Mutations in a minibinder against a Planctomycetota cupin

Target, a cupin from Planctomycetota: MADPHPLPNPVIDARPLGAALATAKTTVLAKTTAFEIIRLVVPAGKTIPEHQAKGDITVHCLEGCVDFMVGTITRRLEAGLLLSVPQGERHAVHGIDDASLILPRFCGRHDKRETAARMIHHDHPNPVPVLQGQAA

Starting binder: PNLNYMSDDELFRLMKRFVKSFIRKNGRYPSFSEVKSHFEKEYGGDIDEDWLGDIMSDVIIALEIEGFADLLLENQ

Computed backbone of the complex, before any changes:
């Protein structure tokens, strides 16, 4: 029962879920400061609405079938197919057959919010910089 | 209040609250336009769309991991 320290570069089983897909939920398979790898579960008929890629993503359909909407274009992803979405591009997903997909999401760098929150201090306005160069 | 003064965590919390309420009321996720319109009404125009969109992606993923939306969307 020793607490095993995790090995560097753990092997993650990202194979299709098969029969377990029917009861599966979206989960995080791996997470670092730079990215996370999501197993996305999309039942037939479910729509994940249009939203923006925070950083570049790759979407790899492992099983089942989804329609992937990027801008005005719909692309069908069947098992084994993948596509990439550049940072900032809006996309949506619609389940055609119960599906699972592997989706690495990069955290991106965001510096647009760097100083605004501190400017409401009325009587002593000299804060340290807090939003410069966020780590990825 | 101006959205430009909010931290990412504050916008995430506010948006997650709005999205959950919207799902309960409408049985679906809001569109980006619906999210944008809500926040434009609450905080005025001139909203940073990229920031709003980045936070929306985080909210959607969080609700998917929680399974919240599955219970409300199954009737579609």
């Amino acid at each position: 029962m020793a607490d095993p320290h995790p090995l560097p570069n753990p092997v993650i089983d990202a194979r299709p879920l098969g029969a377990a897909l029917a009861t599966a939920k979206t989960t995080v398979l791996a997470k670092t400061t730079a990215f996370e790898i999501i197993r996305l579960v999309v039942p037939a008929g479910k729509t994940i609405p249009e939203h923006q890629a925070k950083g570049d993503i790759t979407v790899h359909c492992l099983e089942g079938c989804v329609d992937f909407m990027v801008g005005t274009i719909t692309r069908r992803l069947e098992a084994g197919l993948l596509l990439s979405v550049p940072q900032g591009e809006r996309h949506a997903v619609h389940g055609i057959d119960d599906a699972s997909l592997i989706l690495p999401r990069f955290c991106g760098r965001h510096d647009k919010r760097e100083t605004a929150a501190r400017m409401i201090h009325h009587d002593h306005p000299n804060p340290v910089p807090v939003l410069q160069g966020q780590a990825a | 209040p101006n959205l430009n003064y909010m931290s990412d965590d504050e916008l995430f919390r506010l948006m997650k609250r709005f999205v959950k309420s919207f799902i309960r009321k409408n049985g679906r996720y809001p569109s980006f336009s619906e999210v944008k319109s809500h926040f434009e009404k609450e905080y005025g125009g001139d909203i940073d769309e990229d920031w709003l969109g980045d936070i929306m992606s985080d909210v959607i993923i969080a609700l998917e991991i929680e399974g919240f939306a599955d219970l409300l969307l199954e009737n579609q």

All structures and binding effects described here were computed, not measured.

Step 1. The starting binder, the initial reference, received S to W at position 57 and E to D at position 64. S57 had touched target H51 and hydrogen-bonded to R105; E64 had contacted target T26 and I48 and formed a salt bridge with K46. Predicted affinity was much lower. W57 spread onto target A53, H91 and L103, while D64 lost I48. Either added bulk or shortened reach could have been responsible.

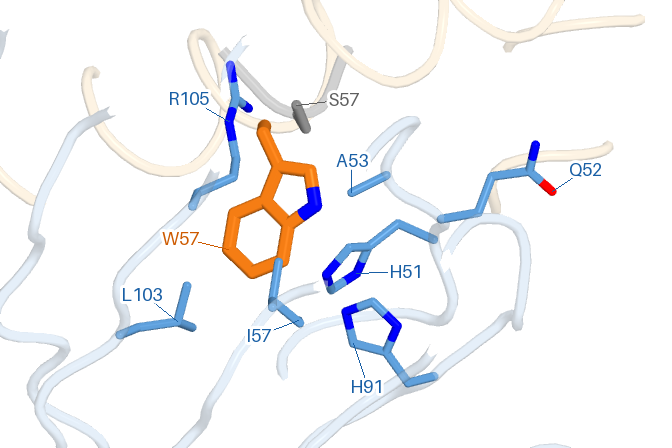
S to W at position 57 (old side chain gray, new orange), with target residues including H51, H91 and R105 in blue. In every panel, a dashed line is a polar contact in that particular model; the text follows the consensus of the predictions, so the two can differ.

Step 2. Y to F at position 5 accompanied D to N at position 50. Y5 had rested against target A116, and D50 had made a backbone hydrogen bond with target Q52. The pair was predicted to be harmless. F5 lost its contact, but N50 kept the bond, which apparently needed no charge.

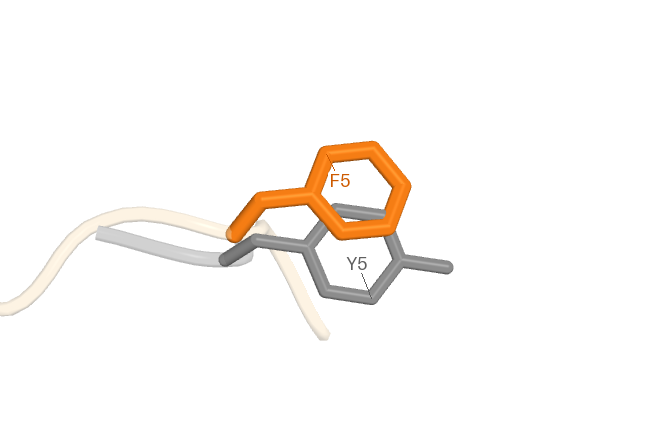
Y to F at position 5, with the old binder overlaid on the new pose and no target residue near enough to draw.

Step 3. The mutations were F to Y at position 32, which had lain against target R90, and M to P at position 56, which had grazed target E50. Predicted affinity was essentially unchanged. Y32 only brushed R90, and P56 had no stable contact. Proline usually disrupts helices, and the contacts did not explain its tolerance here.

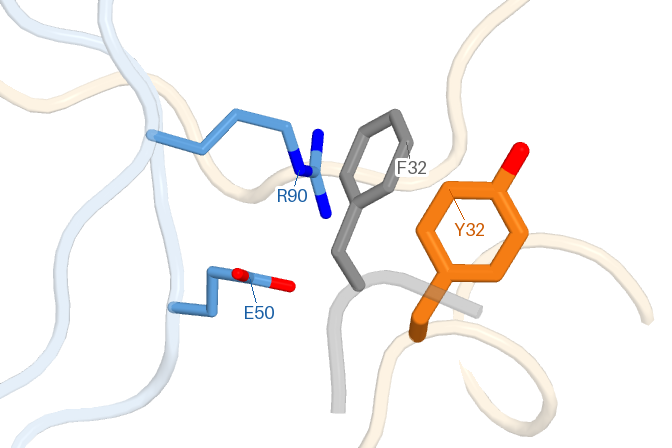
F to Y at position 32, with target E50 and R90.

Step 4. D to E at position 54 came with A to L at position 69. D54 had hydrogen-bonded to target Q52 and H110 and touched target K54; A69 had no lasting contact. This design was predicted to bind better and became the reference. E54 kept only target K54, L69 grazed target K46, and binder D48 gained a salt bridge to target R118. The longer acid may have suited the shifted pose, although this step did not separate the mutations.

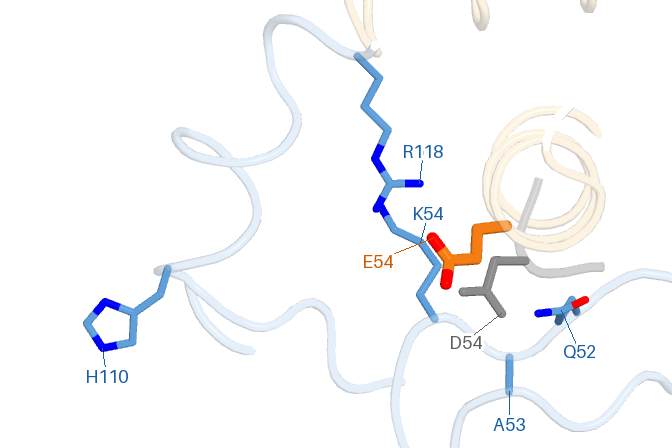
D to E at position 54, with target Q52, K54 and H110.

Step 5. E to D at position 64 was tested alone, shortening the side chain that met target T26, I48 and K46. The result was expected to be a much weaker binder. D64 retained T26 and the K46 salt bridge but lost I48, suggesting that glutamate's length mattered beyond its charge. This mutation could also have accounted for step 1.

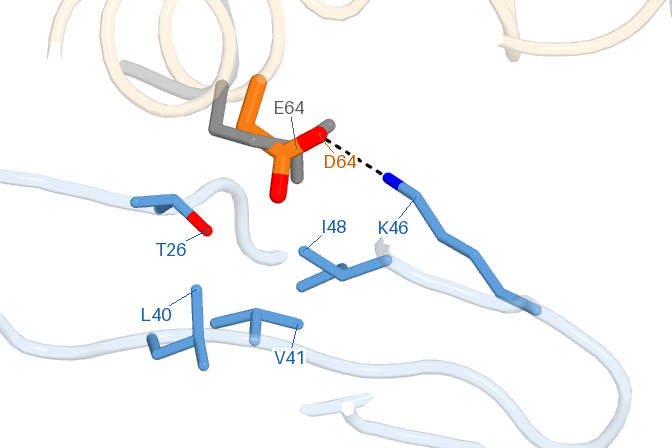
E to D at position 64, with target T26, K46 and I48.

Step 6. E to P at position 64 replaced the same glutamate, alongside E to D at position 66, which had brushed target K25. The combination was predicted to be very harmful. P64 touched only target T26, and D66 had no stable partner. Losing the salt bridge and straining the helix were both plausible causes.

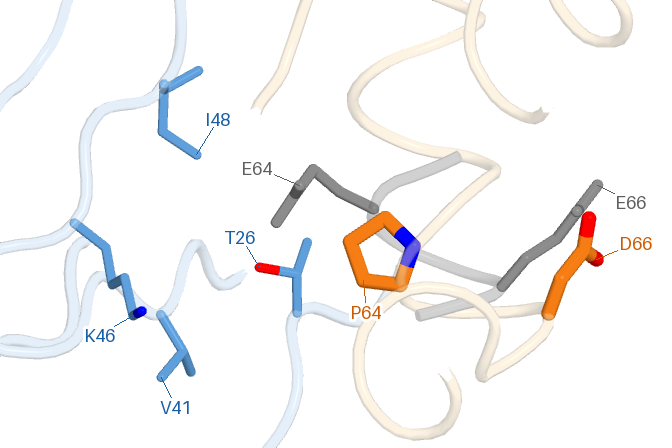
E to P at position 64 and E to D at position 66, with target T26, K46 and I48.

Step 7. W to V at position 51 was paired with I to K at position 65. W51 had lain against target R118 and I120, and I65 against target T26 and V28. Predicted affinity was higher, and both mutations entered the reference. V51 made no steady contact, while K65 kept V28 despite approaching the like-charged target K31. New contacts elsewhere, from binder D9 to target R109 and binder E54 to target Q52, may have compensated.

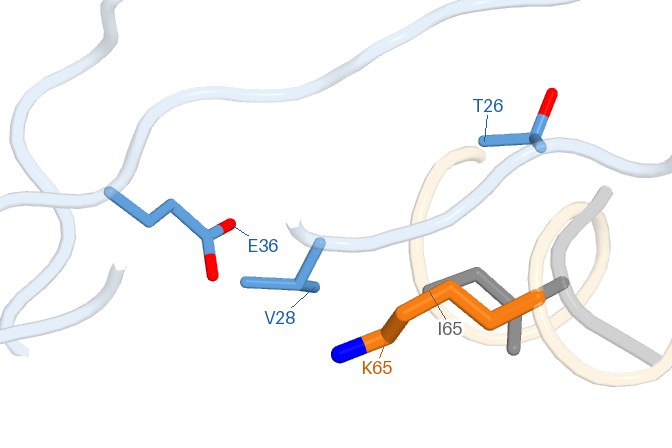
I to K at position 65, with target T26, V28 and E36.

Step 8. I to T at position 60 altered a residue nestled against target I48, P49 and H51. The variant was predicted to bind much worse. T60 reached only H51, probably because the smaller, polar threonine could not cover this largely nonpolar patch.

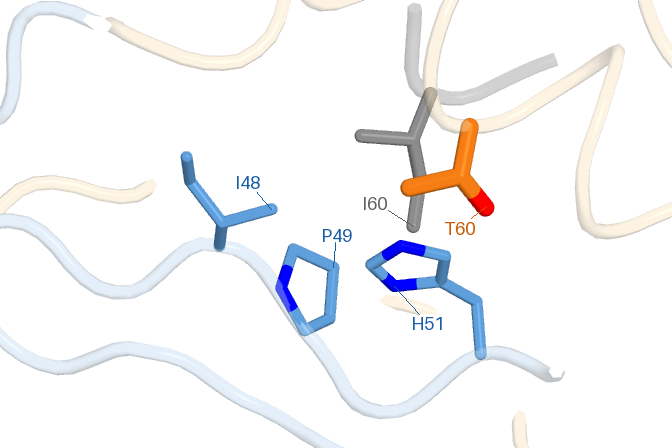
I to T at position 60, with target I48, P49 and H51.

Step 9. F to Y at position 12 added a hydroxyl to a ring with no stable target contact. Predicted binding stayed about the same. Y12 also found no partner, which probably explained the indifference.

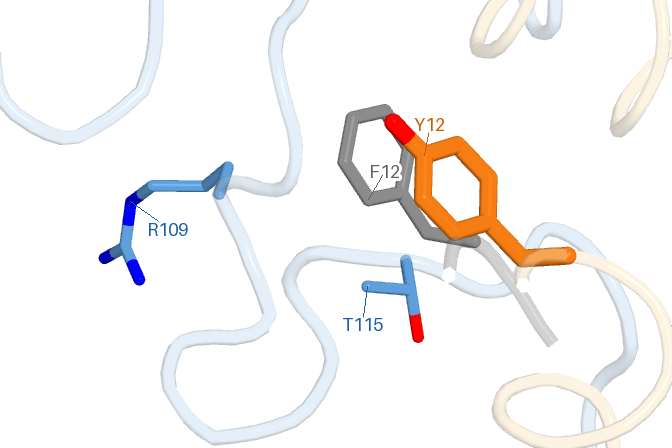
F to Y at position 12, with target R109 and T115.

Step 10. E to D at position 54 restored the original residue. E54 had by now contacted target Q52 and K54 and formed a salt bridge with R113. Predicted affinity was far lower. D54 retained only target K54, implying that the extra methylene supplied useful reach and supporting a role for glutamate in step 4.

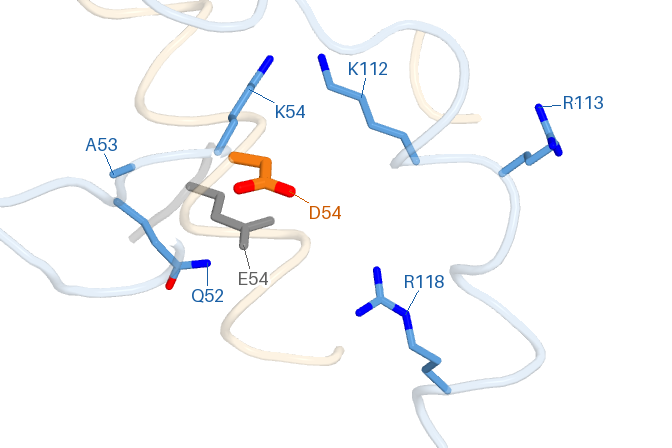
E to D at position 54, with target Q52, K54 and R113.

Step 11. N to T at position 2, which lacked a steady contact, accompanied F to K at position 32, which had rested on target E50 and R90. A much weaker binder was expected. T2 remained unengaged. K32 hydrogen-bonded to target Q52 but placed a positive charge near R90, whose salt bridge with binder E49 disappeared. Repulsion was a likely contributor.

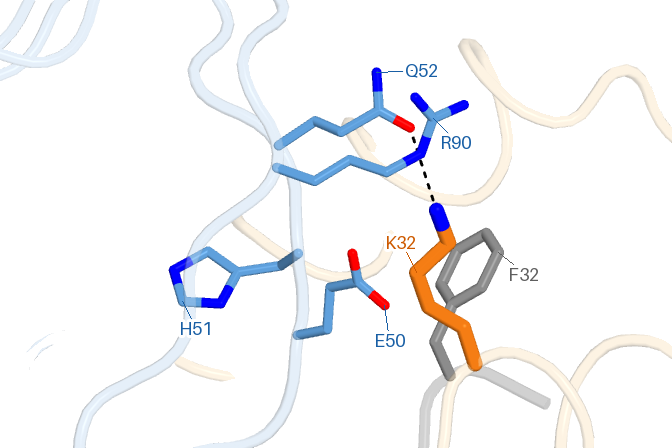
F to K at position 32, with target E50, Q52 and R90.

Step 12. Y to R at position 5 and F to Y at position 12 changed residues without lasting target contacts in the reference. Together they were predicted to be neutral. R5 stayed free, and Y12 reached target H110, perhaps offsetting the lost salt bridge between binder D9 and target R109.

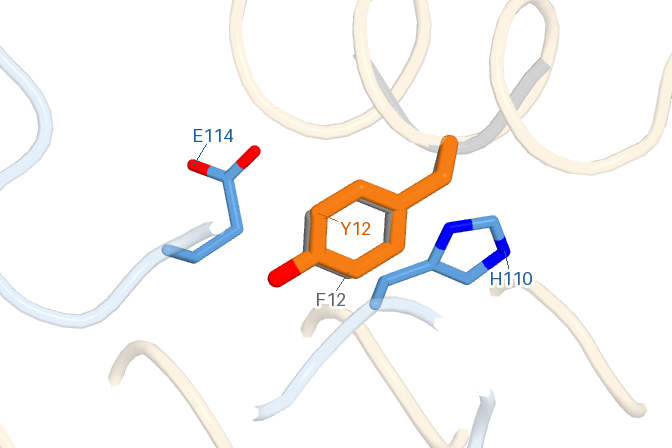
F to Y at position 12, with target H110 and E114 and the old binder overlaid on the new pose.

Step 13. N to Y at position 2 was combined with I to M at position 60. N2 had no stable partner, whereas I60 had covered target I48, P49 and H51. The design was predicted to bind far worse. Y2 made no steady contact and M60 kept the same neighbours, but the pose moved and polar links to target R109, R90 and Q52 were lost. Flexible methionine may have fitted less well than branched isoleucine, though its effect was not isolated.

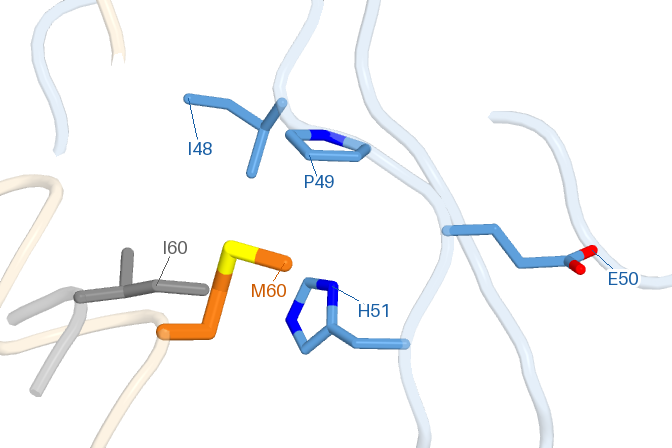
I to M at position 60, with target I48, P49 and H51.

Step 14. S to G at position 57 removed the side chain that had touched target H51 and hydrogen-bonded to R105. The mutation was predicted to be helpful and was carried into the reference. G57 only grazed target H51 and Q52, while binder L71 gained contact with target K25. Removing the side chain may have let the helix settle more favorably against the target.

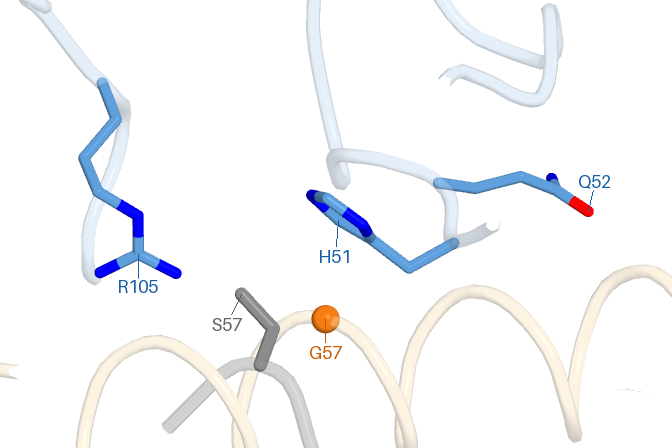
S to G at position 57, with target H51, Q52 and R105.

Step 15. Y to N at position 29 and L to E at position 71 replaced residues lying against target P49 and K25, respectively. Predicted affinity was lower. N29 still touched P49, but E71 did not engage K25 despite its opposite charge, and binder E74 lost its salt bridge to that lysine. Reduced nonpolar surface at either position could have been the cause.

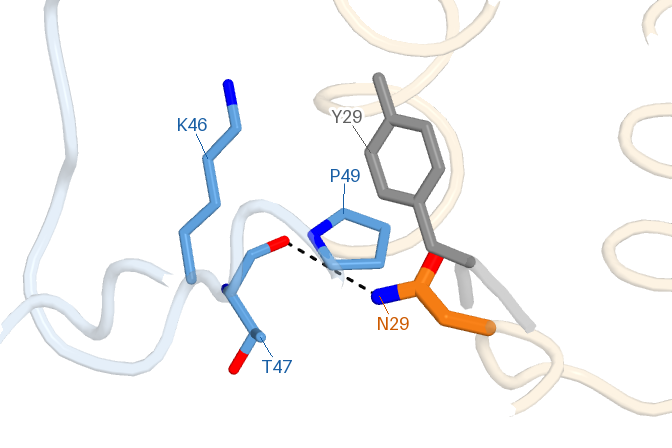
Y to N at position 29, with target K46, T47 and P49.

Step 16. V to T at position 51, which had no steady contact, came with D to G at position 70, which had touched target K25 and paired with K46. The variant was predicted to bind worse. T51 brushed target K112, G70 lost both partners, and the salt bridges from binder E64 and E74 to those lysines also vanished. D70 may therefore have helped organize this charged region.

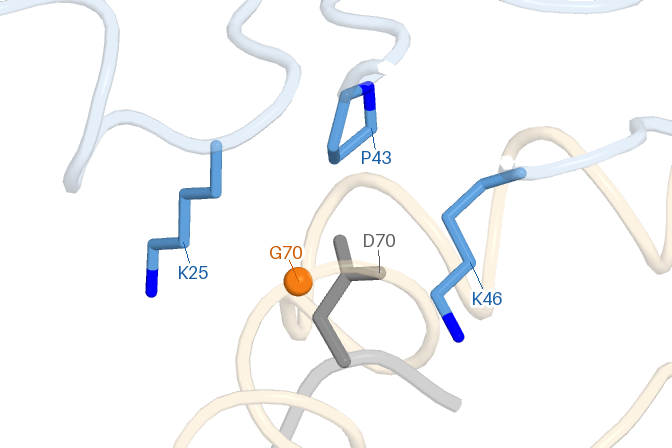
D to G at position 70, with target K25, P43 and K46.

Step 17. M to L at position 56 exchanged a residue that had leaned on target H51. Predicted affinity was about the same, and the reference was retained. L56 lightly touched target E50 and H51, suggesting, as did proline earlier, that this side chain contributed little.

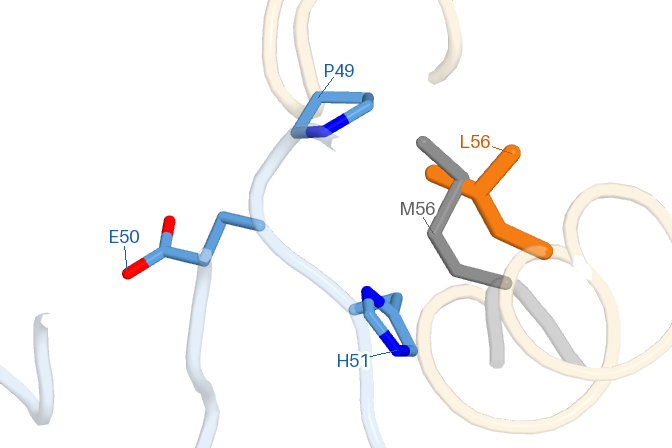
M to L at position 56, with target P49, E50 and H51.

The best design came from step 14 and was predicted to bind far better than the start. It carried W to V at position 51, D to E at position 54, S to G at position 57, I to K at position 65 and A to L at position 69.

Final binder: PNLNYMSDDELFRLMKRFVKSFIRKNGRYPSFSEVKSHFEKEYGGDIDEDVLGEIMGDVIIALEKEGFLDLLLENQ

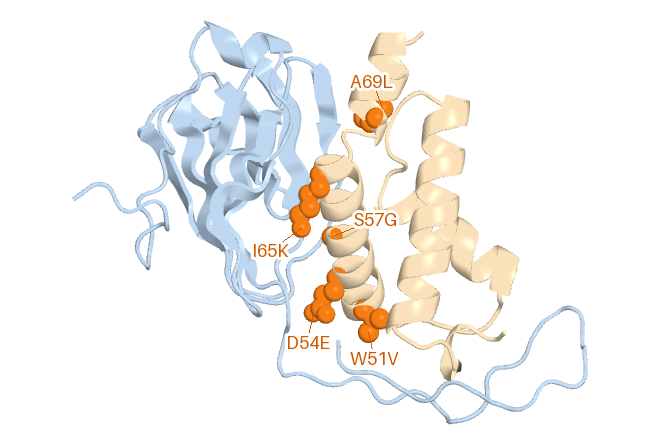
The final complex, with the target pale blue, the binder pale orange and side chains that differ from the start as orange spheres.

The predictions favored an interface carried mainly by the binder's third helix, with a nonpolar centre bordered by acids. Isoleucine at position 60 suited target I48, P49 and H51, glutamate was preferred to aspartate at positions 54 and 64, and glycine was preferred to serine at position 57. Binder I61 lay against target I38 and R105, binder D58 paired with target K54 and R105, and binder E49 with target R90, although these positions were never varied.

Less directly, paired mutations favored an aromatic residue at position 32 beside target R90, tyrosine at position 29 on target P49, and binder D70 and L71 near target K46 and K25. The predictions argued most clearly against shortening E54 or E64 or placing a small polar residue at position 60, and more tentatively against methionine at position 60, proline at position 64 and a positive charge at position 32.